A nanobody against the FeoA domain protein of Candidatus Prometheoarchaeum syntrophicum

The surface this nanobody covers on the FeoA domain protein centres on a short strand and the loop after it, rich in isoleucine and proline. Beside it lie the target's C-terminal residues and a separate loop carrying proline, phenylalanine and arginine. The structures and binding effects here are all a prediction model's presumably reasonable guesses, and none is measured.

Target sequence: MKLVESKNNLRNLSEIPINNIPLDTIVTVSHIRAGLKATQRLSGMGITPGVQIKVISQAPFRGPIQIIVRGTRLAIGAGLAMKIFVYNNFH

Starting nanobody: QVQLQESGGGLVQAGGSLRLSCAASGSTVSTNIMTWYRQAPGKQREWVATMNIFGEISYASSVEGRFTLSRDNAKNTVYLQMNSLKPEDTAVYYCNLLRSKSSYWGQGTQVTVSS

Co-folded model of the target and the binder:
Amino acid sequence: MKLVESKNNLRNLSEIPINNIPLDTIVTVSHIRAGLKATQRLSGMGITPGVQIKVISQAPFRGPIQIIVRGTRLAIGAGLAMKIFVYNNFH
Amino acid sequence: QVQLQESGGGLVQAGGSLRLSCAASGSTVSTNIMTWYRQAPGKQREWVATMNIFGEISYASSVEGRFTLSRDNAKNTVYLQMNSLKPEDTAVYYCNLLRSKSSYWGQGTQVTVSS
């Protein structure tokens, strides 16, 4: 048993692109890792740090994901989804 | 129960290579999301690379082009090939298995890159 496991479980701020999250999971946006135009596009869709997103579905082969943001269902392409980092907080 | 065992860490000079392994039992690597994270002392844990359930791989920008994630389904193991290592890559590397609402972690393997 190592202290590392306890540290990993306490204030876990592990971040991961949203398209790598299991379905039917509610996640919180940590940050957007993108250029100005993509960040502005995501902000216009209500995707900003601290916002909760539910991941509904994901198509294979770099297909789009469907999410719910602020009650609105959206489809996000894989390229844009890779820019949305969320907390991996399954603890 | 699900258990993950990382191995392959060690001390290596800058510019060198290491291959990390994560052997899983109690669940299969091919049907779950497999991720490597790393954590240097006193720093927040950093996402490194993920293989999703479709076998598609993504990398953090800090490691893209130098690290390669792969899988051996027969051995139920994922690998992280780390090339062109830098002192900044020094960290404990953790394997993570993510399914539905469950997250499983190994105990980590130390990688130390000397200048």
């Amino acid at each position: 048993m190592k202290l590392v496991e306890s540290k990993n479980n306490l204030r876990n701020l592990s971040e991961i692109p949203i398209n790598n999250i299991p379905l039917d999971t509610i996640v919180t946006v940590s940050h957007i890792r993108a250029g100005l135009k993509a960040t502005q596009r995501l902000s216009g869709m209500g995707i900003t740090p601290g916002v909760q997103i539910k991941v509904i579905s994901q198509a294979p082969f770099r297909g789009p994901i469907q999410i719910i943001v602020r009650g609105t269902r959206l489809a996000i392409g894989a390229g844009l989804a890779m820019k949305i980092f969320v907390y991996n907080n399954f603890h | 129960q699900v258990q993950l065992q990382e191995s392959g860490g060690g001390l290596v000079q800058a510019g060198g290579s290491l291959r990390l392994s994560c052997a899983a039992s109690g669940s299969t690597v091919s049907t779950n999301i497999m991720t490597w994270y790393r954590q240097a002392p006193g720093k927040q844990r950093e996402w490194v690379a993920t293989m999703n359930i479709f076998g598609e791989i993504s990398y953090a920008s800090s490691v893209e082009g130098r690290f390669t994630l792969s899988r051996d389904n027969a051995k139920n193991t994922v690998y992280l090939q780390m090339n062109s290592l830098k002192p900044e890559d020094t960290a404990v590397y953790y394997c993570n298995l993510l399914r539905s609402k469950s997250s499983y972690w190994g105990q980590g393997t130390q990688v130390t890159v000397s200048s």

Numbering is sequential along each chain, not by an antibody scheme. At the start, binder I33, T35, Y37, W47 and T50 cover the target stretch between S14 and P22. Binder F54 and E56 reach the loop around target P60, while binder L98 lies against target P22 and F90. Each candidate is made from the best design so far, the parent sequence, and compared with it.

1. With K101I, in CDR3, predicted binding goes down sharply. The lysine only grazes target D24, yet the isoleucine variant cannot be placed reliably. So slight a contact hardly explains the loss, though a greasy, branched side chain may suit this polar edge poorly.

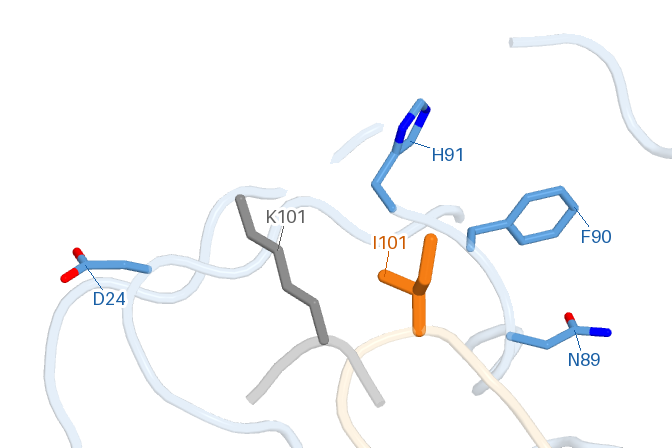
K101I near target D24, F90 and H91, with the old side chain gray, the new one orange and target residues blue. Only one of the repeated predictions is pictured each time, with dashes for its possible hydrogen bonds; the text goes by what most predictions agree on, which may be fewer bonds.

2. K101T is likely very detrimental to binding relative to the parent sequence. The light touch on target D24 again gives way to an uncertain complex. Threonine is polar, so greasiness cannot be the whole story; perhaps the loop dislikes the beta branching it shares with isoleucine.

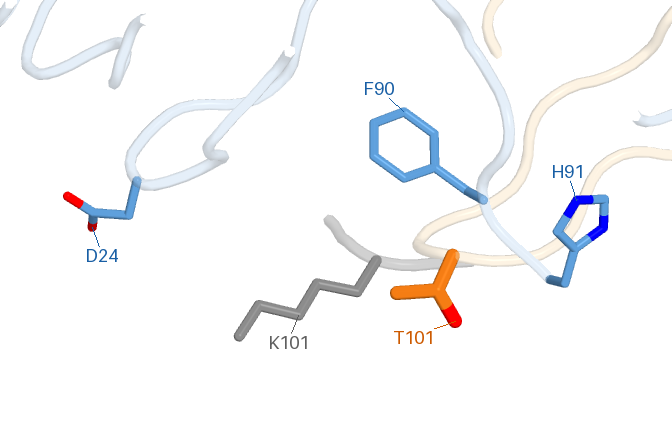
K101T beside target D24, F90 and H91.

3. F54M, in CDR2, likely makes the nanobody a looser binder. The phenylalanine rests on target Q58, A59 and P60, and with methionine no dependable binding mode emerges. Aromatic rings sit well against proline, and a flexible chain may be a poor substitute for that flat face.

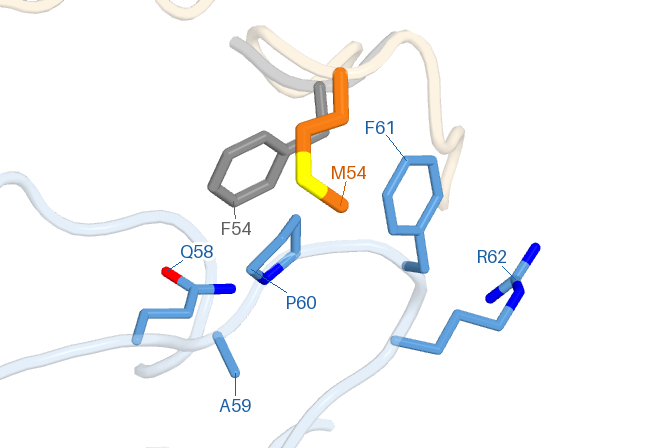
F54M overlaid on the parent pose, with target Q58, A59 and P60.

4. When S100Y is applied in CDR3, the hold on the target should weaken greatly. The serine brushes target P22, T25 and F90, while the tyrosine variant has no well-defined placement. I suspect there is too little room for a large ring.

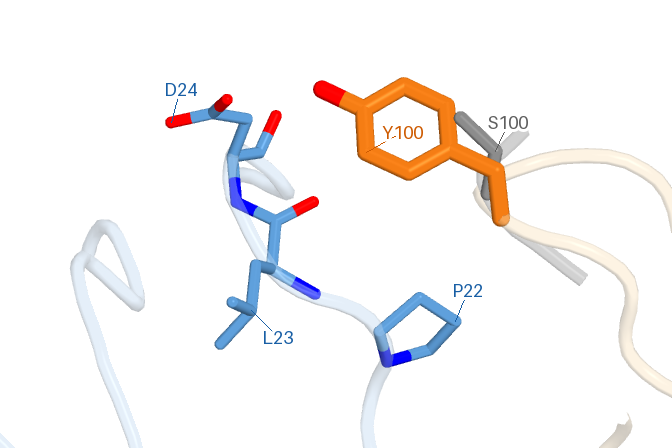
S100Y overlaid on the parent pose, with target P22, L23 and D24.

5. Benchmarked against the parent sequence, the S103D candidate ranks far lower for predicted binding. This CDR3 serine just reaches target N88, and with aspartate the docking becomes uncertain. A charge may be costly to desolvate here, but the contacts do not settle the matter.

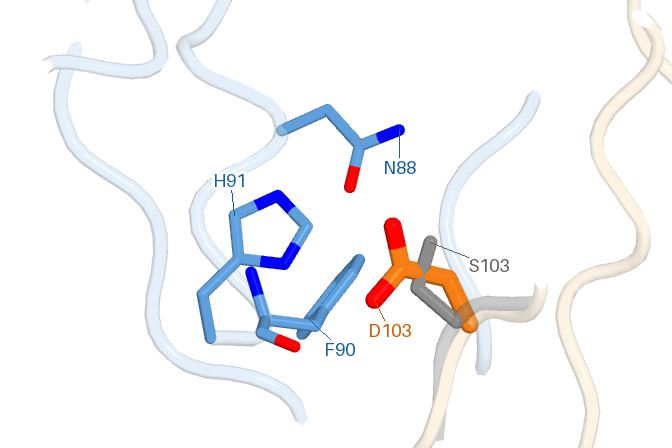
S103D overlaid on the parent pose, with target N88, F90 and H91.

6. Carrying L98M in CDR3, the nanobody is predicted to bind far better than the parent sequence. Methionine lies against target P22 and F90 just as leucine does, so no new partner accounts for the gain. Its shape may simply fit those two nonpolar rings better. L98M is carried forward.

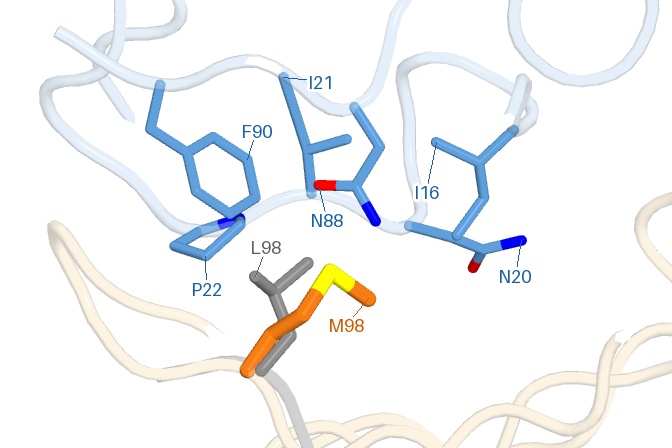
L98M among target I16, P22, N88 and F90.

7. With K101Q, predicted binding stays about where it is. In the new parent sequence, the lysine rests on target H91 and hydrogen bonds to its backbone. Glutamine instead bonds to the backbone of target D24 and, through its own backbone, to target T25. Binder N96 and M98 also pick up target N88, and binder S100 bonds to the backbone of target L23. One long polar side chain seems able to replace another, but the new contacts bring no net gain, and lysine stays.

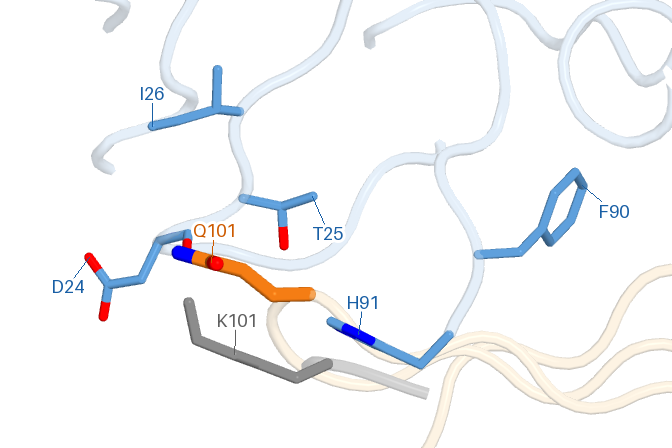
K101Q with target D24, T25, F90 and H91.

8. S100Y together with K101Y is likely very harmful to binding. In the parent sequence, the serine skims target P22, L23, T25 and F90 while the lysine holds target H91. With two tyrosines, no convincing complex forms. Crowding at position 100 would fit candidate 4, though the share due to K101Y is unknown.

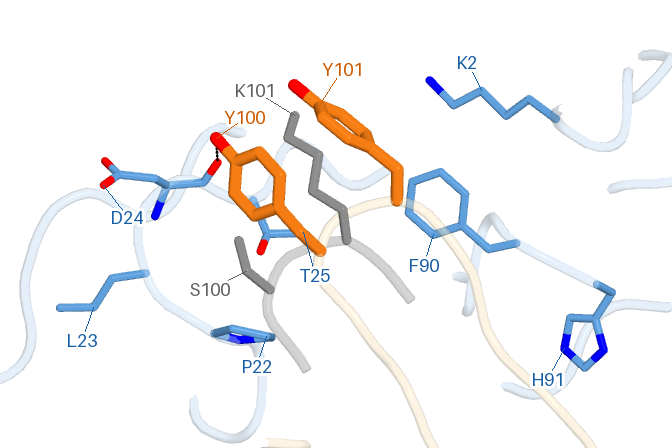
S100Y and K101Y near target P22, T25, F90 and H91.

9. N52L in CDR2, combined with M98W, likely makes a much looser binder. The asparagine hardly reaches target Q58, whereas the methionine sits against target P22 and F90, and the variant has no trustworthy placement. Tryptophan may be too bulky for that spot, but neither swap is tested alone.

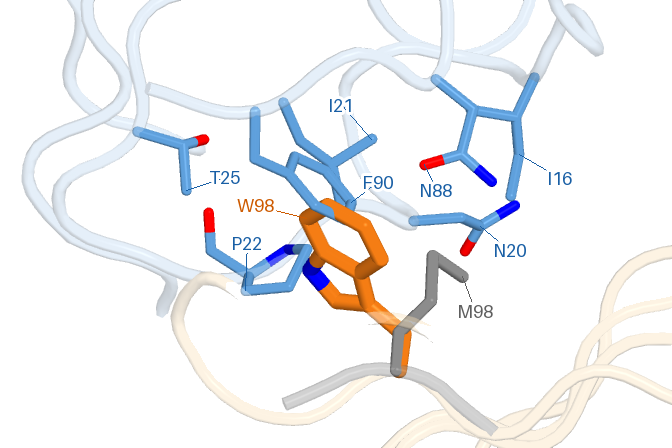
M98W overlaid on the parent pose, with target I16, P22, N88 and F90.

10. When E56D is applied in CDR2, binding should weaken severely. The glutamate leans on target F61 and hydrogen bonds to the backbone of target F61 and R62; with aspartate the complex is poorly defined. Being one methylene shorter, aspartate may hold its charge where the target loop cannot satisfy it.

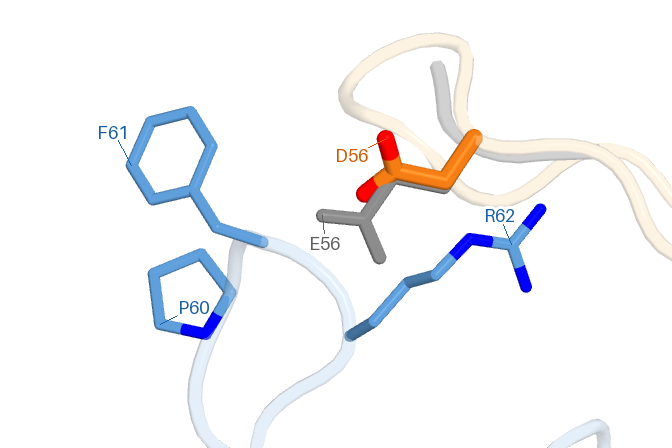
E56D overlaid on the parent pose, with target P60, F61 and R62.

11. Set against the parent sequence, the CDR1 swap T35V ranks higher for predicted binding. Threonine by now only grazes target I16, whereas valine packs against it. Exchanging a hydroxyl for a methyl keeps the shape and plausibly gives that isoleucine a better, nonpolar neighbour. Elsewhere, the hydrogen bond to target N20 passes from binder S58 to T50, and binder N96 gains one to target N88. T35V joins the parent sequence.

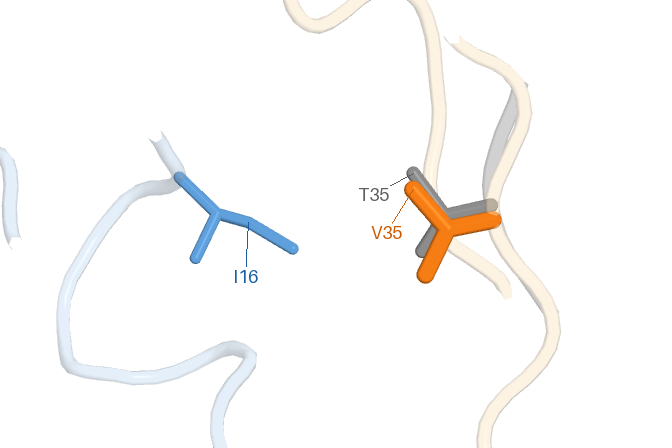
T35V next to target I16.

12. Carrying M98I and S100D, the nanobody is expected to bind better than the parent sequence. Isoleucine keeps the packing against target P22 and F90, while aspartate retains only a light touch on target P22. Binder K101 gains packing against target T25, F90 and H91, suggesting that CDR3 settles more snugly. Neither swap can be credited alone, and both are kept.

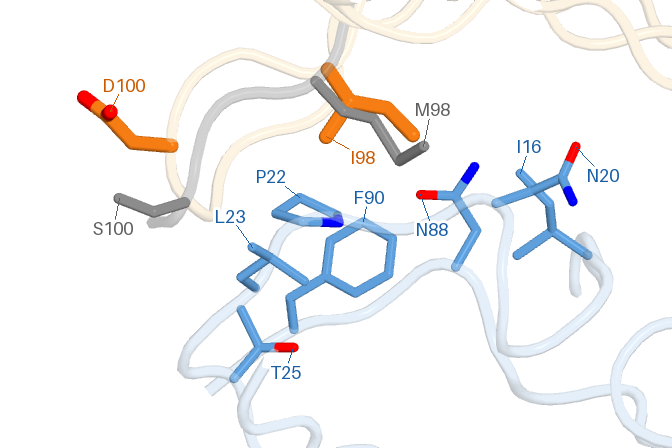
M98I and S100D with target P22, L23, T25 and F90.

13. With F54Y, modelled binding is essentially unchanged. Phenylalanine rests on target P60, whereas tyrosine makes no persistent contact, and binder K101 gains a hydrogen bond to the backbone of target D24. Either that bond compensates or the ring's contact matters little in this background. Phenylalanine stays.

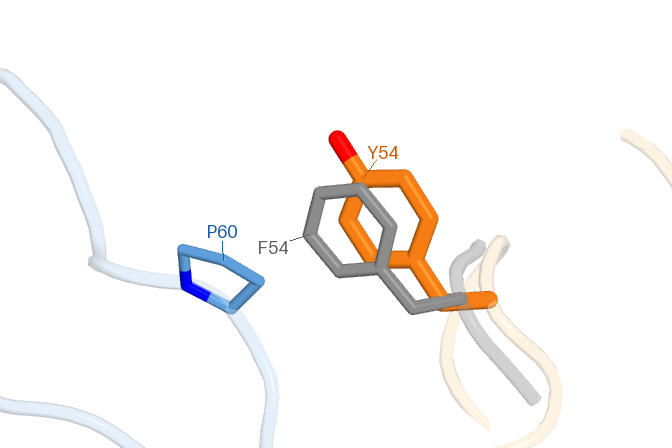
F54Y beside target P60.

14. E56S is likely neutral for binding relative to the parent sequence. Glutamate lies along target P60 and F61 and bonds to the backbone of target F61 and R62, while serine merely brushes target F61. Those bonds therefore look dispensable, which suggests that aspartate's trouble in candidate 10 is a misplaced charge, although the parent sequence has since changed. E56 is retained.

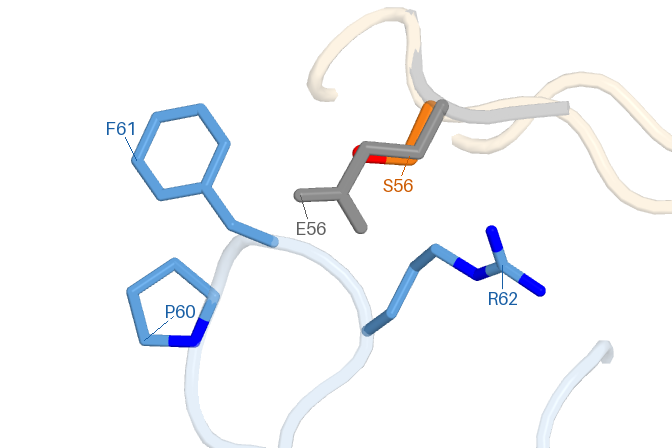
E56S with target P60, F61 and R62.

15. N96S with I98V, both in CDR3, likely gives a far looser binder. The asparagine hydrogen bonds to target N88 and the isoleucine covers target P22 and F90; with both shortened, the nanobody finds no reliable seat. Each may now fall short of its partner, but their effects cannot be separated.

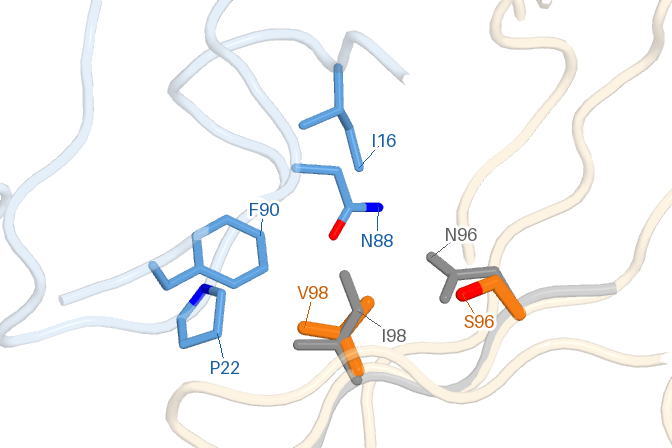
N96S and I98V overlaid on the parent pose, with target P22, N88 and F90.

16. When T50L and S58D are applied in CDR2, binding should weaken greatly. In the parent sequence, the threonine packs and hydrogen bonds with target N20, and the serine rests on target M82. The variant docks differently, with leucine on target P64 and aspartate in a salt bridge with target R41. These new contacts apparently do not make up for the original arrangement.

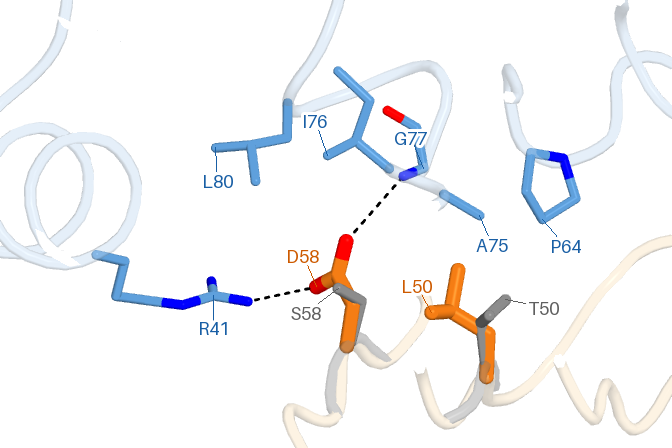
T50L and S58D with target R41 and P64, the parent binder overlaid on the new pose.

17. Compared with the parent sequence, T50L alone ranks far lower for predicted binding. Leucine is larger and lacks a hydroxyl to offer target N20, which probably explains why no clear binding mode remains. This swap is thus enough for a loss like the preceding one, leaving the effect of S58D unknown.

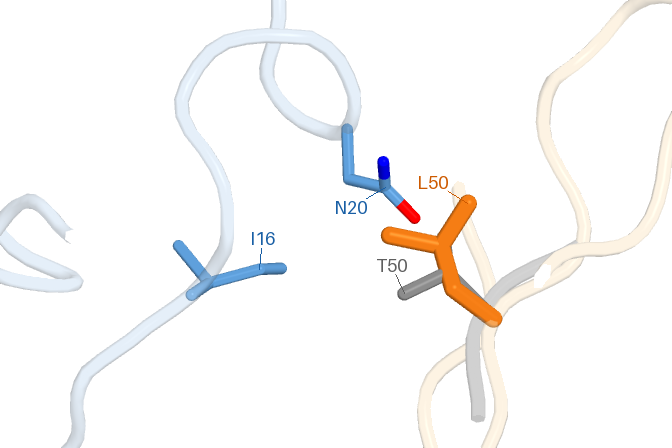
T50L overlaid on the parent pose, with target I16 and N20.

18. Carrying E56V, the nanobody is predicted to bind much like the parent sequence. Valine gives up glutamate's hydrogen bonds and its packing against target P60 and F61, leaning on target R62 instead. As with serine, a small uncharged residue seems acceptable here. The swap is not adopted.

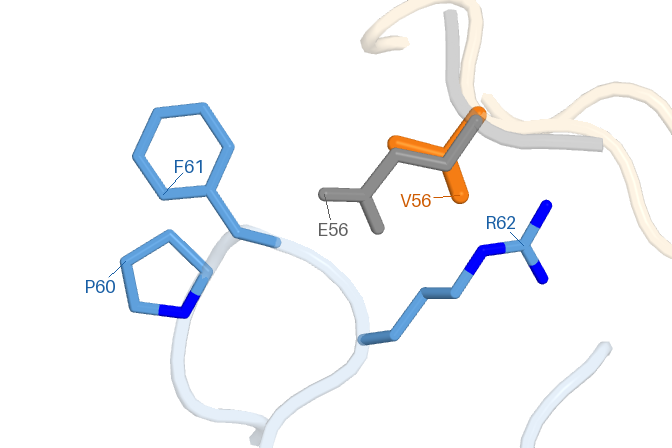
E56V with target P60, F61 and R62.

19. With I33S, in CDR1, predicted binding falls steeply. The isoleucine nestles against target I21 and P22, and the serine variant cannot be positioned with any certainty. A small polar residue presumably leaves this hydrophobic patch uncovered.

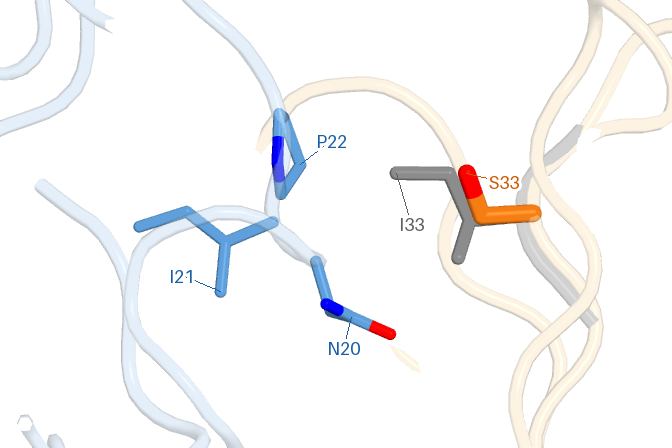
I33S overlaid on the parent pose, with target N20, I21 and P22.

The best design is candidate 12, which differs from the start by T35V, L98I and S100D. Its interface is confidently modelled, and it is predicted to bind far better than the starting nanobody.

Final sequence: QVQLQESGGGLVQAGGSLRLSCAASGSTVSTNIMVWYRQAPGKQREWVATMNIFGEISYASSVEGRFTLSRDNAKNTVYLQMNSLKPEDTAVYYCNLIRDKSSYWGQGTQVTVSS

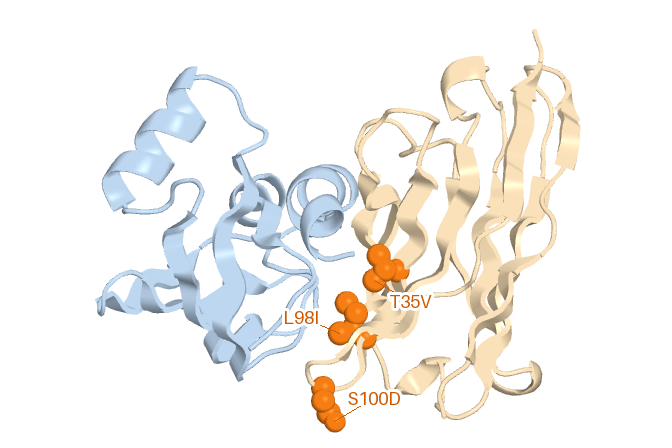
The whole final complex, with the target pale blue, the binder pale orange and the side chains that differ from the start as orange spheres.

The predictions favor medium-sized hydrophobic side chains over the target's nonpolar centre: binder I33 on target I21 and P22, binder V35 on target I16, and methionine or isoleucine at binder 98 on target P22 and F90, with isoleucine tested only alongside D100. The framework adds W47 on target I16, P17, M82 and F85, and Y37 on target S14, E15 and N88, though neither is varied.

Around that centre they favor compact polar partners for the target's asparagines, with binder T50 bonding to target N20 and binder N96 and S103 to target N88. At the binder's rim, they favor an aromatic ring at 54, a small residue at 100 and a long polar one at 101, while 56 accepts glutamate, serine or valine. They disfavor serine at 33, leucine at 50, methionine at 54, aspartate at 56 or 103, tyrosine at 100, and isoleucine or threonine at 101. Tryptophan or valine at 98 also looks risky, although each is seen only with a second swap.